# Minibinder mutations against a Chloroflexota polyketide cyclase

Target, a polyketide cyclase from Chloroflexota: MADYQFVTIWRVEAAIEDVWDAIYDSLKWPQWWQSVAKVTEIEAGDENGLGSVRRYEWTTRLPYTLAFDMRVTRIERPNILEGEAFGELTGTGLWEFTADDGHTMVKYTWRVRTTKTWMNILAPIARPVFAWNHNAVMQDGAVGLAKILDADVEVIEA

Starting minibinder: EKLLLLFKLSKEEFEEEKDEIMETMRKALLEMIDSGDDDGLTEDEAERILDQFEDILYEMYKEYNQ

Structure prediction before any mutation:
């Protein structure tokens, strides 16, 4: 079983609550995040959204995209949002938000686990390809977020 | 890392290194299929995956050198 971990850091010149709200409301991501084709609510969570399941369909450079489901496993507004992914790839996505003097630092950690033997055999090549694709997606996200918040967003290499 | 160095090579050097990478991957996948430890992957599917990875490597090379 191969594990992949990708870390992206955004510095957003906006208030932490505004940044958190934009990320949390993933049903609206297709409106501003170019790489996101569609987000569908599959299962409602509790009154705060914990345990909810949303299906994400992505328009990336990868030929096998990607629709996967994410279950929200942790919500601590405005600092933490975490979920688990299901499908041919499994993983966890962790969003961490920290306020810092007029801007918000956003750290997204995406950990992908492959369950198929052929994916594990191709891991030396797949890791850079997944990283490249992930970085492109996160760059698109930063651009879209900057537009909807009317704020500067800088992608910082981890 | 090391793969980023691949995209800094001249086009001719990139082609040579890419061909070696692709051949190594092809051999590994075909051996997996021959051994029966293949998760149901067919030879046709393996070739399709390899073609897709190769296309992606060219796209990455082009992007790095724009």
């Amino acid at each position: 079983m191969a594990d992949y971990q990708f870390v992206t850091i955004w510095r957003v010149e906006a208030a932490i609550e505004d940044v958190w709200d934009a990320i949390y409301d993933s049903l609206k991501w297709p409106q501003w995040w170019q790489s996101v084709a569609k987000v569908t609510e599959i299962e409602a969570g509790d009154e705060n959204g914990l345990g909810s399941v949303r299906r994400y369909e992505w328009t990336t450079r990868l030929p096998y995209t990607l629709a996967f489901d994410m279950r929200v496993t942790r919500i601590e507004r405005p600092n933490i949002l975490e979920g688990e992914a299901f499908g041919e790839l499994t993983g966890t996505g962790l969003w961490e938000f920290t306020a810092d003097d007029g801007h918000t630092m956003v750290k997204y950690t995406w950990r992908v686990r492959t369950t198929k033997t052929w994916m594990n055999i191709l891991a030396p090549i797949a890791r850079p390809v997944f990283a490249w694709n992930h970085n492109a997606v996160m760059q698109d996200g930063a651009v879209g977020l900057a537009k909807i918040l009317d704020a500067d967003v800088e992608v910082i290499e981890a | 890392e090391k793969l980023l160095l691949l995209f800094k090579l001249s086009k001719e050097e990139f082609e040579e290194e890419k061909d070696e990478i692709m051949e190594t991957m092809r051999k590994a996948l075909l051996e997996m299929i021959d051994s029966g430890d293949d998760d149901g992957l067919t030879e046709d599917e393996a070739e399709r995956i390899l073609d897709q990875f190769e296309d992606i490597l060219y796209e990455m090379y082009k992007e790095y050198n724009q």

All structures and binding effects here, however plausible, are computed rather than measured.

## Mutant 1: Phe53→Tyr

Phe53, in the binder's third helix, packs against target Leu122, Ile125 and Ala126. It is changed to tyrosine, and the predicted outcome for binding is an improvement. Tyr53 keeps those contacts and adds target Val129, suggesting that the slightly longer aromatic side chain covers this hydrophobic patch more fully. This mutant becomes the working design.

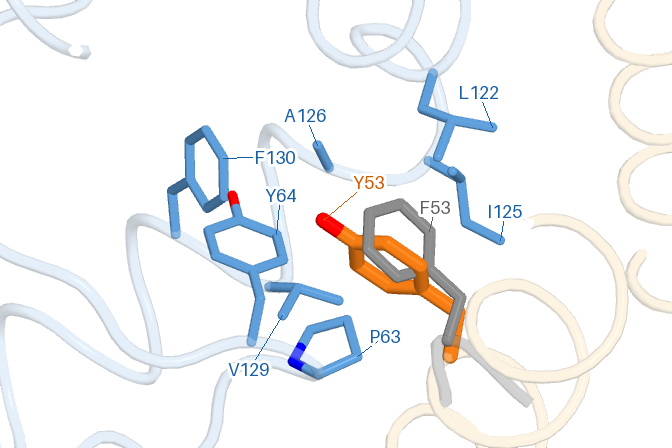
Phe53→Tyr near target Leu122, Ile125, Ala126 and Val129, with the old side chain gray, the new one orange and the target blue. Dashes in these pictures mark polar contacts in a single prediction; some don't hold up in repeat predictions, and the text doesn't count them.

## Mutant 2: Leu29→Phe

Leu29, in the binder's second helix, touches target Trp118, Ile121 and Leu122. Phenylalanine is modeled here, and it appears to impair binding. The ring meets the same residues, but binder Asp39 loses packing and a hydrogen bond with target Thr117, which bonds to binder Asp37 instead. The added bulk may disturb the neighboring loop. Leu29 stays.

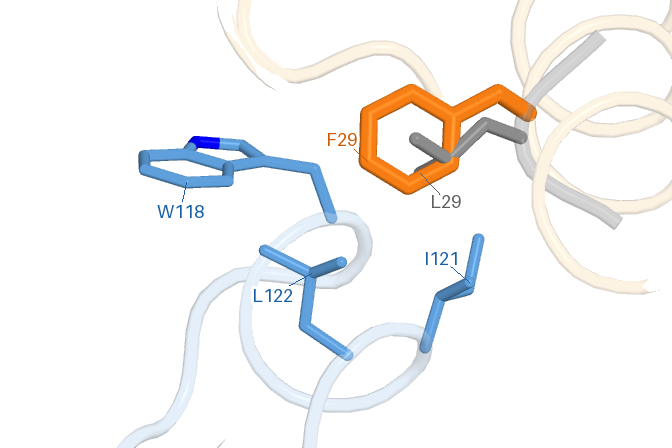
Leu29→Phe beside target Trp118, Ile121 and Leu122.

## Mutant 3: Met25→Gln

Met25, in the second helix, lies against target Leu122, Pro124 and Ile125. Against the target, glutamine here makes for a better predicted binder. Its contacts are the same and do not explain the gain, though a polar group may suit a partly exposed site. Gln25 joins the working design.

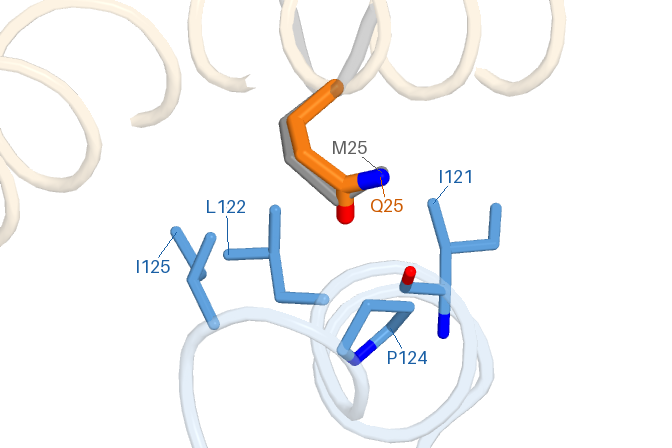
Met25→Gln with target Ile121, Leu122, Pro124 and Ile125.

## Mutant 4: Met60→Ile

Met60, in the third helix, contacts target Pro128, Val129 and Trp132. Our model suggests that isoleucine does not appreciably affect recognition of the target. The shorter side chain loses Pro128, but binder Phe7 now touches that proline, perhaps compensating. The mutation is not retained.

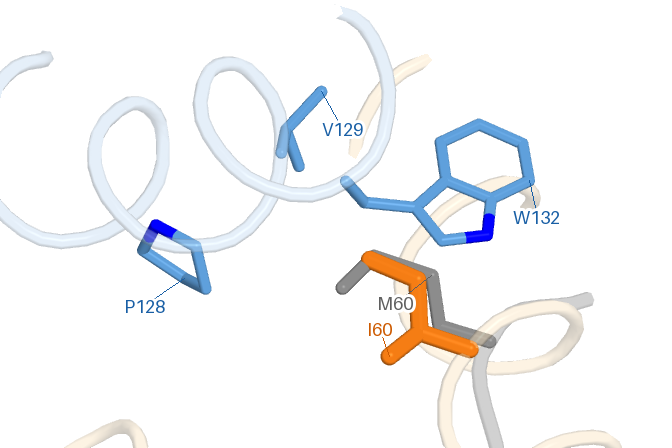
Met60→Ile near target Pro128, Val129 and Trp132.

## Mutant 5: Leu3→Tyr, Leu4→Ala, Ala28→Ile

In the first helix, Leu3 touches target Pro128 and Leu4 has no steady contact; Ala28, in the second, grazes target Ile121. Taken together, the mutations appear binding-neutral in the model. Tyr3 adds target Pro124, Ile28 packs against Ile121, and Ala4 stays clear. Gains may be offset as binder Gln25 leaves target Leu122 and binder Glu63 stops packing against target Trp132. The working design is unchanged.

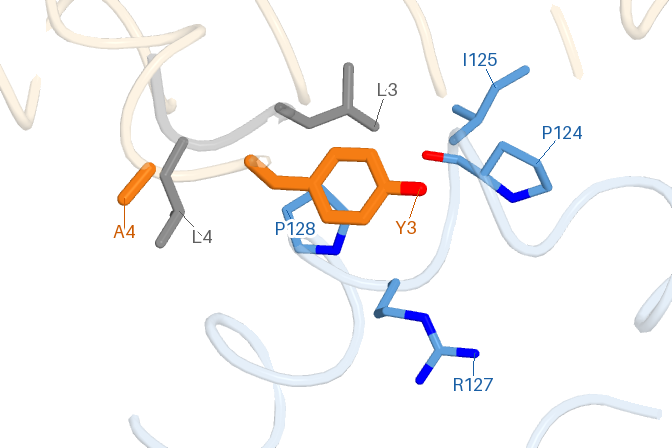
Leu3→Tyr and Leu4→Ala with target Pro124, Ile125, Arg127 and Pro128.

## Mutant 6: Lys2→Asp

Lys2, in the first helix, makes no lasting target contact. It is changed to aspartate, and the predicted outcome is essentially no change. Asp2 also lies off the interface, which probably explains why reversing the charge matters little. Lys2 is kept.

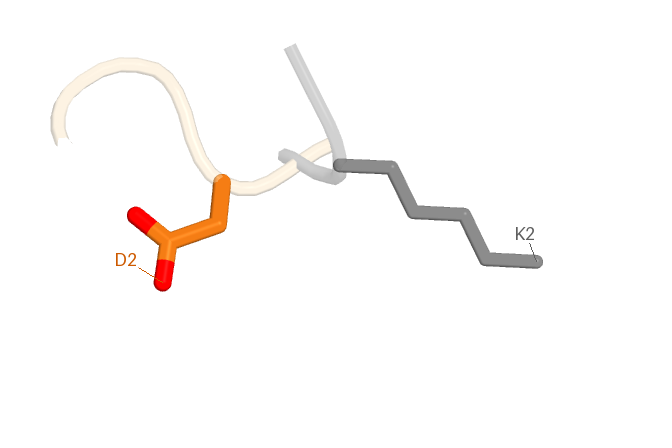
Lys2→Asp, with no target residue close enough to be drawn.

## Mutant 7: Asp37→Glu

Asp37, in the loop between the second and third helices, only brushes target Thr117. Glutamate is modeled here, and it appears to leave binding unaffected. The longer side chain hydrogen-bonds to Thr117, but such a bond may offer little over bonding to water. Asp37 remains.

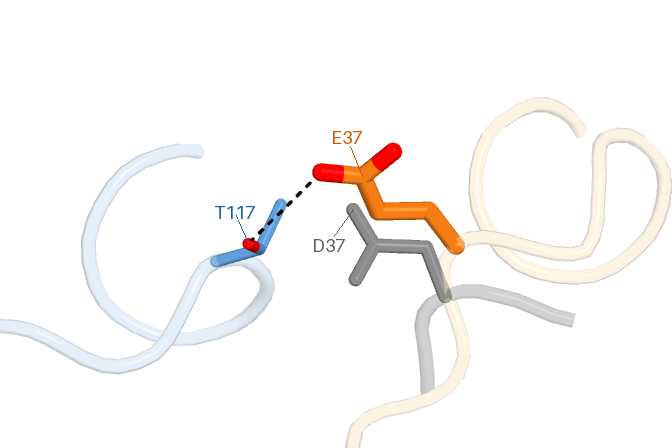
Asp37→Glu beside target Thr117.

## Mutant 8: Asp39→Trp

Asp39, in the same loop, packs against target Lys116 and Thr117 and hydrogen-bonds to the threonine's backbone and side chain. Tryptophan makes for a much worse predicted binder. It still touches Thr117 but loses Lys116 and the hydrogen bonds. A small carboxylate probably anchors the loop at the start of this target helix as an indole cannot. The mutant is discarded.

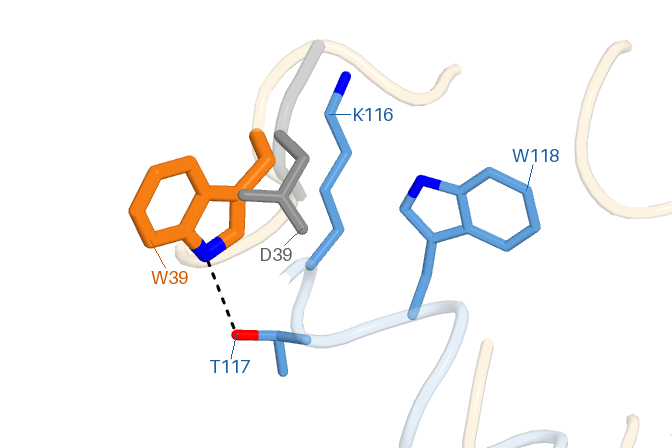
Asp39→Trp near target Lys116, Thr117 and Trp118.

## Mutant 9: Leu3→Tyr, Gln52→Gly, Met60→Ile

Leu3 touches target Pro128, Gln52 in the third helix touches target Pro63, and Met60 meets target Pro128, Val129 and Trp132. Our model suggests that this combination enhances recognition of the target. Tyr3 adds target Arg127, Gly52 largely releases Pro63, and Ile60 loses Val129. Binder Phe7, Asp39 and Ile49 gain packing against target Pro128, Trp118 and Tyr64, respectively, although Asp39 loses a hydrogen bond to Thr117.

Removing the side chain at 52 may let the helix settle nearer the target loop. The other mutations appeared earlier in neutral mutants, but Gly52 is never tested alone, so credit belongs to the set. All three enter the working design.

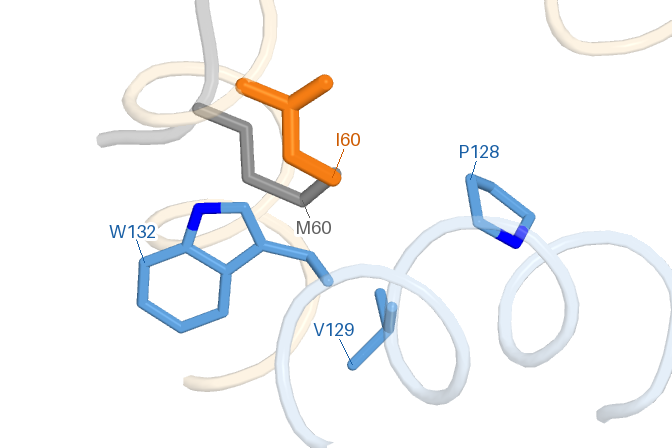
Met60→Ile with target Pro128, Val129 and Trp132.

## Mutant 10: Glu59→Lys

Glu59, in the third helix, rests against target Trp132. Taken on its own, lysine is predicted to be binding-neutral. It also packs against Trp132, while binder Ile56 loses target Leu62. The contact with the indole plausibly depends more on the side chain's carbon stem than its charge. Glu59 stays.

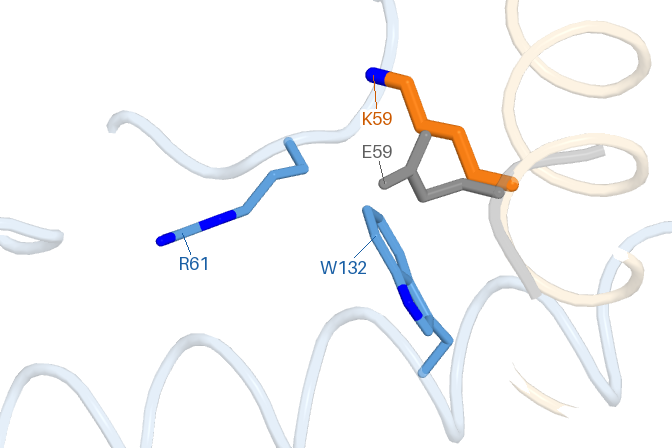
Glu59→Lys near target Arg61 and Trp132.

## Mutant 11: Leu50→Met

Leu50, in the third helix, contacts target Leu122. It is changed to methionine, with no appreciable change in predicted binding. Met50 also reaches target Ile125, but binder Asp39 loses contacts with target Thr117 and Trp118, so the effects may cancel. Leu50 is kept.

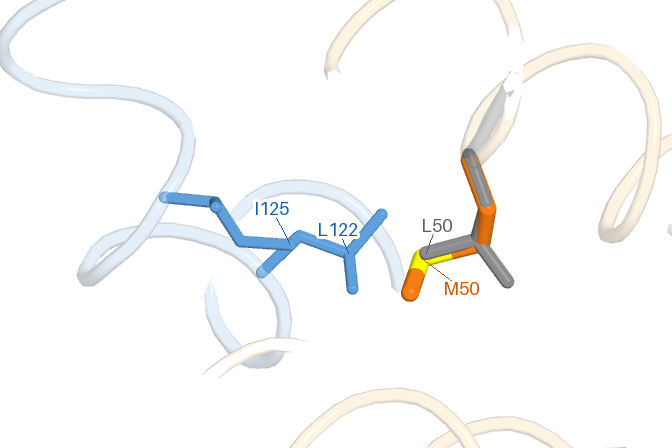
Leu50→Met beside target Leu122 and Ile125.

## Mutant 12: Met22→Glu, Tyr53→Leu, Glu59→Arg

Met22, in the second helix, touches target Ile125, and Glu59 touches target Trp132. Tyr53 by now spans target Pro63, Tyr64, Leu122, Ile125, Ala126 and Val129, and hydrogen-bonds to Tyr64. The three mutations are modeled together and appear to impair binding severely.

Glu22 hardly reaches Ile125. Leu53 loses Tyr64, Leu122 and Ala126 along with the hydrogen bond, and Arg59 leaves Trp132 and puts its positive charge near target Arg61. Lost packing and repulsion could both contribute, and their effects cannot be separated. None is carried forward.

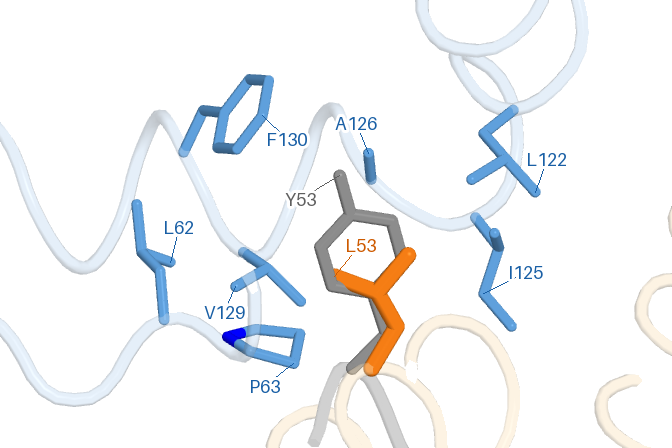
Tyr53→Leu among target Pro63, Leu122, Ile125, Ala126 and Val129.

## Mutant 13: Tyr3→Phe

Tyr3 packs against target Arg127 and Pro128. Phenylalanine makes for an essentially unchanged binder in the prediction. It keeps Pro128 and trades Arg127 for target Pro124, suggesting that the hydroxyl is dispensable. Tyr3 remains.

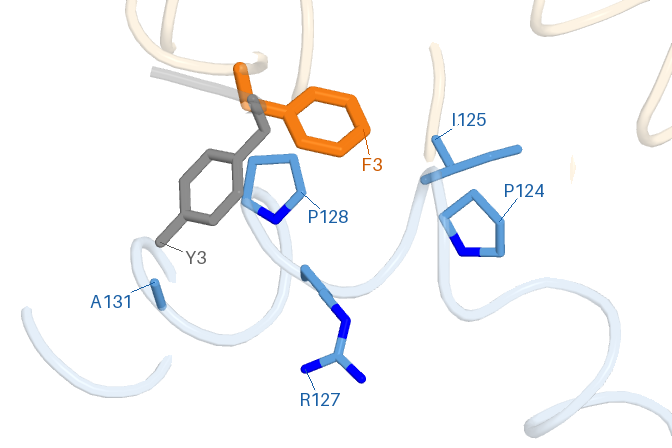
Tyr3→Phe with target Pro124, Arg127 and Pro128.

## Mutant 14: Gln25→Ser

Gln25 now lies against target Pro124 and Ile125. Our model suggests that serine leaves recognition about the same. Ser25 touches only Ile125, which binder Leu57 also reaches after leaving target Val129. As with the earlier replacement of methionine, polarity seems to matter more here than size. Gln25 stays.

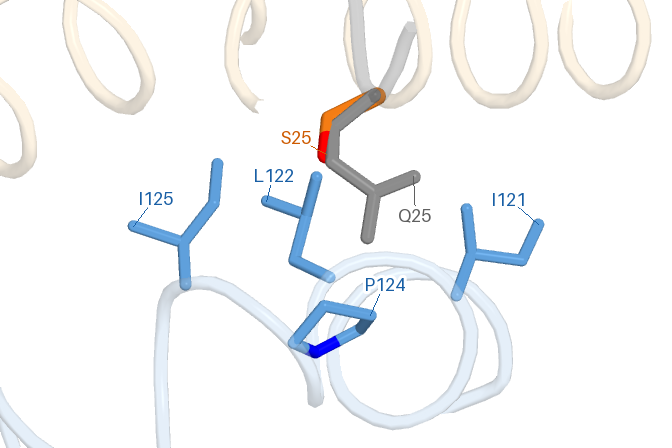
Gln25→Ser near target Pro124 and Ile125.

## Mutant 15: Ile56→Met

Ile56, in the third helix, sits among target Arg61, Leu62, Val129 and Trp132. Taken on its own, methionine appears to disfavor binding in the model. It touches the same residues, but binder Ile49, Glu59 and Ile60 lose target Tyr64, Trp132 and Pro128, respectively. A longer side chain may shift the helix from its best fit. Ile56 is kept.

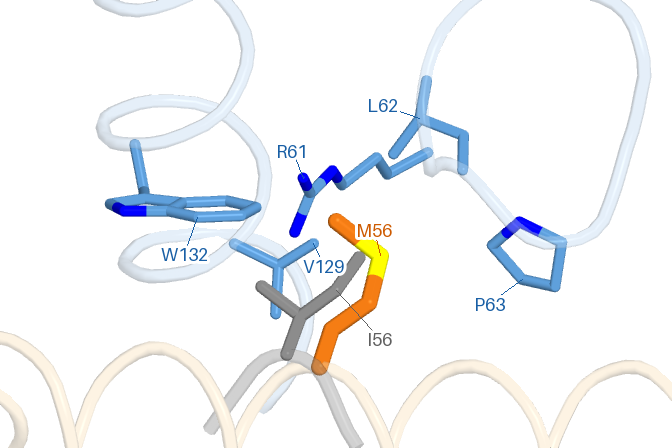
Ile56→Met among target Arg61, Leu62, Val129 and Trp132.

## Mutant 16: Met32→Ser

Met32, in the second helix, packs against target Thr117, Trp118 and Ile121. It is changed to serine, and the predicted outcome is an improvement. Ser32 only skims Thr117 and Ile121, and binder Asp39 loses Trp118. However, binder Leu29 gains Ile121, and binder Asp37 forms a backbone hydrogen bond with Thr117. Removing bulk may let these neighbors approach more closely. Ser32 joins the working design.

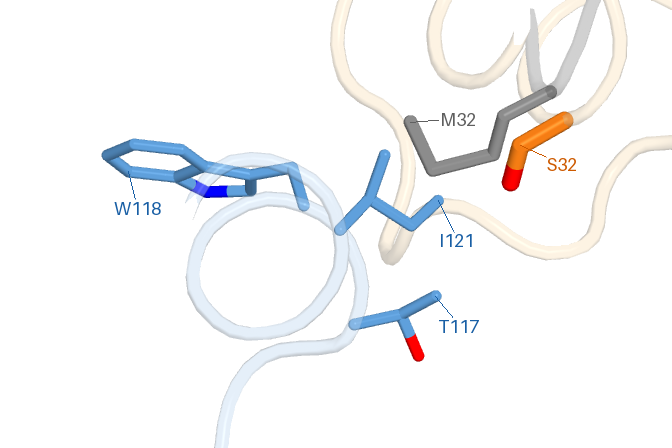
Met32→Ser beside target Thr117, Trp118 and Ile121.

## Mutant 17: Leu29→Trp

Leu29 nestles against target Trp118, Ile121 and Leu122. Tryptophan is modeled here, and it appears to impair binding greatly. The indole makes only marginal contact with these residues, and hydrogen bonds from binder Gln25 to the target Ile121 backbone and from binder Asp37 to target Thr117 disappear. Together with the phenylalanine result, this suggests a site too tight for rings. Leu29 stays.

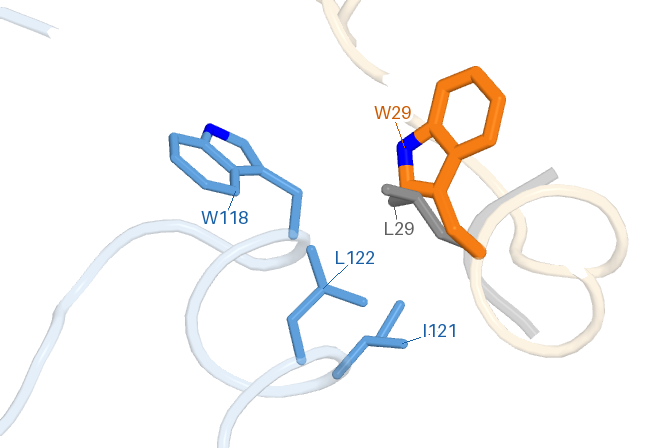
Leu29→Trp near target Trp118, Ile121 and Leu122.

## Mutant 18: Ile56→Tyr

Ile56 contacts target Leu62, Val129 and Trp132 in the working design. Tyrosine makes for a far worse predicted binder. It adds target Arg61 and Pro63 and hydrogen-bonds to the Arg61 backbone. Yet binder Tyr53 loses Pro63 and its hydrogen bond to target Tyr64, and binder Ile49 loses Tyr64 too. Like methionine, the ring probably gains its reach at its neighbors' expense. The mutant is set aside.

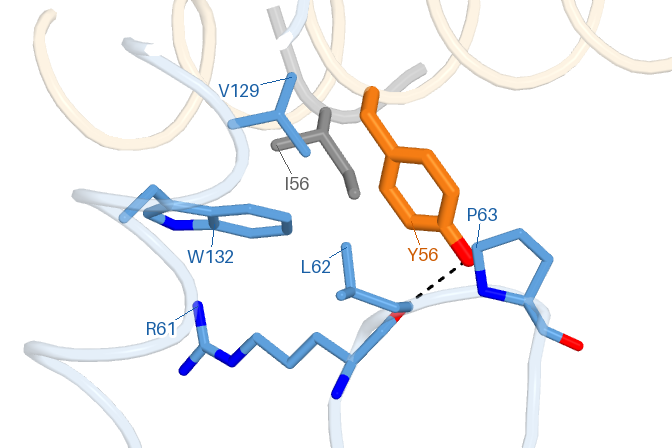
Ile56→Tyr among target Arg61, Leu62, Pro63, Val129 and Trp132.

## Mutant 19: Leu50→Phe

Leu50 touches target Leu122. Our model suggests that phenylalanine hinders recognition of the target. Phe50 keeps that contact, but binder Gln25 loses its hydrogen bond to the target Ile121 backbone. A rigid ring may crowd a space that accommodates flexible methionine. Leu50 is kept.

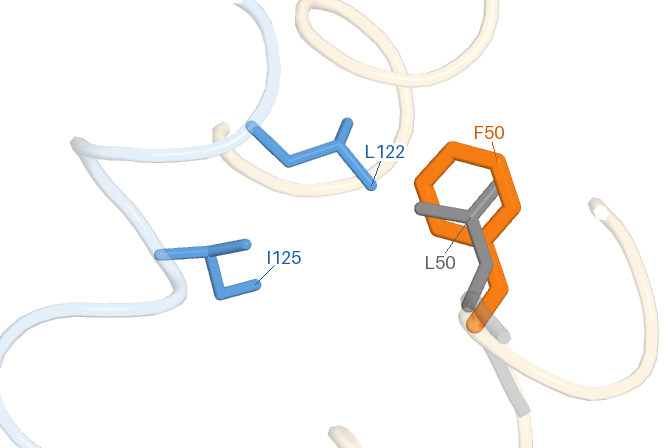
Leu50→Phe beside target Leu122 and Ile125.

## The resulting design

Mutant 16 is the best overall, carrying Leu3→Tyr, Met25→Gln, Met32→Ser, Gln52→Gly, Phe53→Tyr and Met60→Ile. It is predicted to bind far better than the starting design, and its interface is modeled with confidence.

Final sequence: EKYLLLFKLSKEEFEEEKDEIMETQRKALLESIDSGDDDGLTEDEAERILDGYEDILYEIYKEYNQ

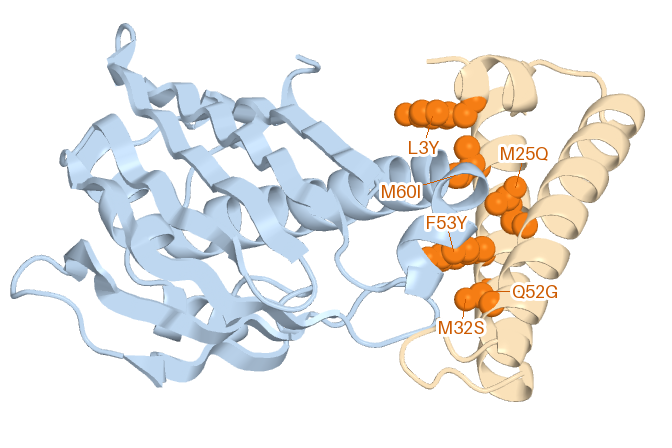
The final complex, with the target pale blue, the binder pale orange and side chains that differ from the start as orange spheres.

## What the predictions favor

The predictions favor a closely fitted hydrophobic face against the target's helical surface from Trp118 to Trp132. Tyrosine at binder position 53 is central, bridging that surface and the target's Pro63–Tyr64 loop. Around it, the models prefer compact aliphatic side chains: leucine at 29, isoleucine at 56, and leucine or methionine at 50. Binder Tyr3, Phe7 and Ile60 cover target Pro128, and phenylalanine serves equally at 3.

Toward the edges, the predictions favor aspartate at binder position 39 to hydrogen-bond with the target Thr117 backbone, a polar residue at 25, and small serine at 32. Glycine at 52 is supported only in combination.

They disfavor rings at binder positions 29, 39, 50 and 56, and methionine at 56. Combining Glu22, Leu53 and Arg59 is also best avoided, although lysine alone is tolerated at 59. An added contact is not expected to help binding if it displaces well-fitted neighbors.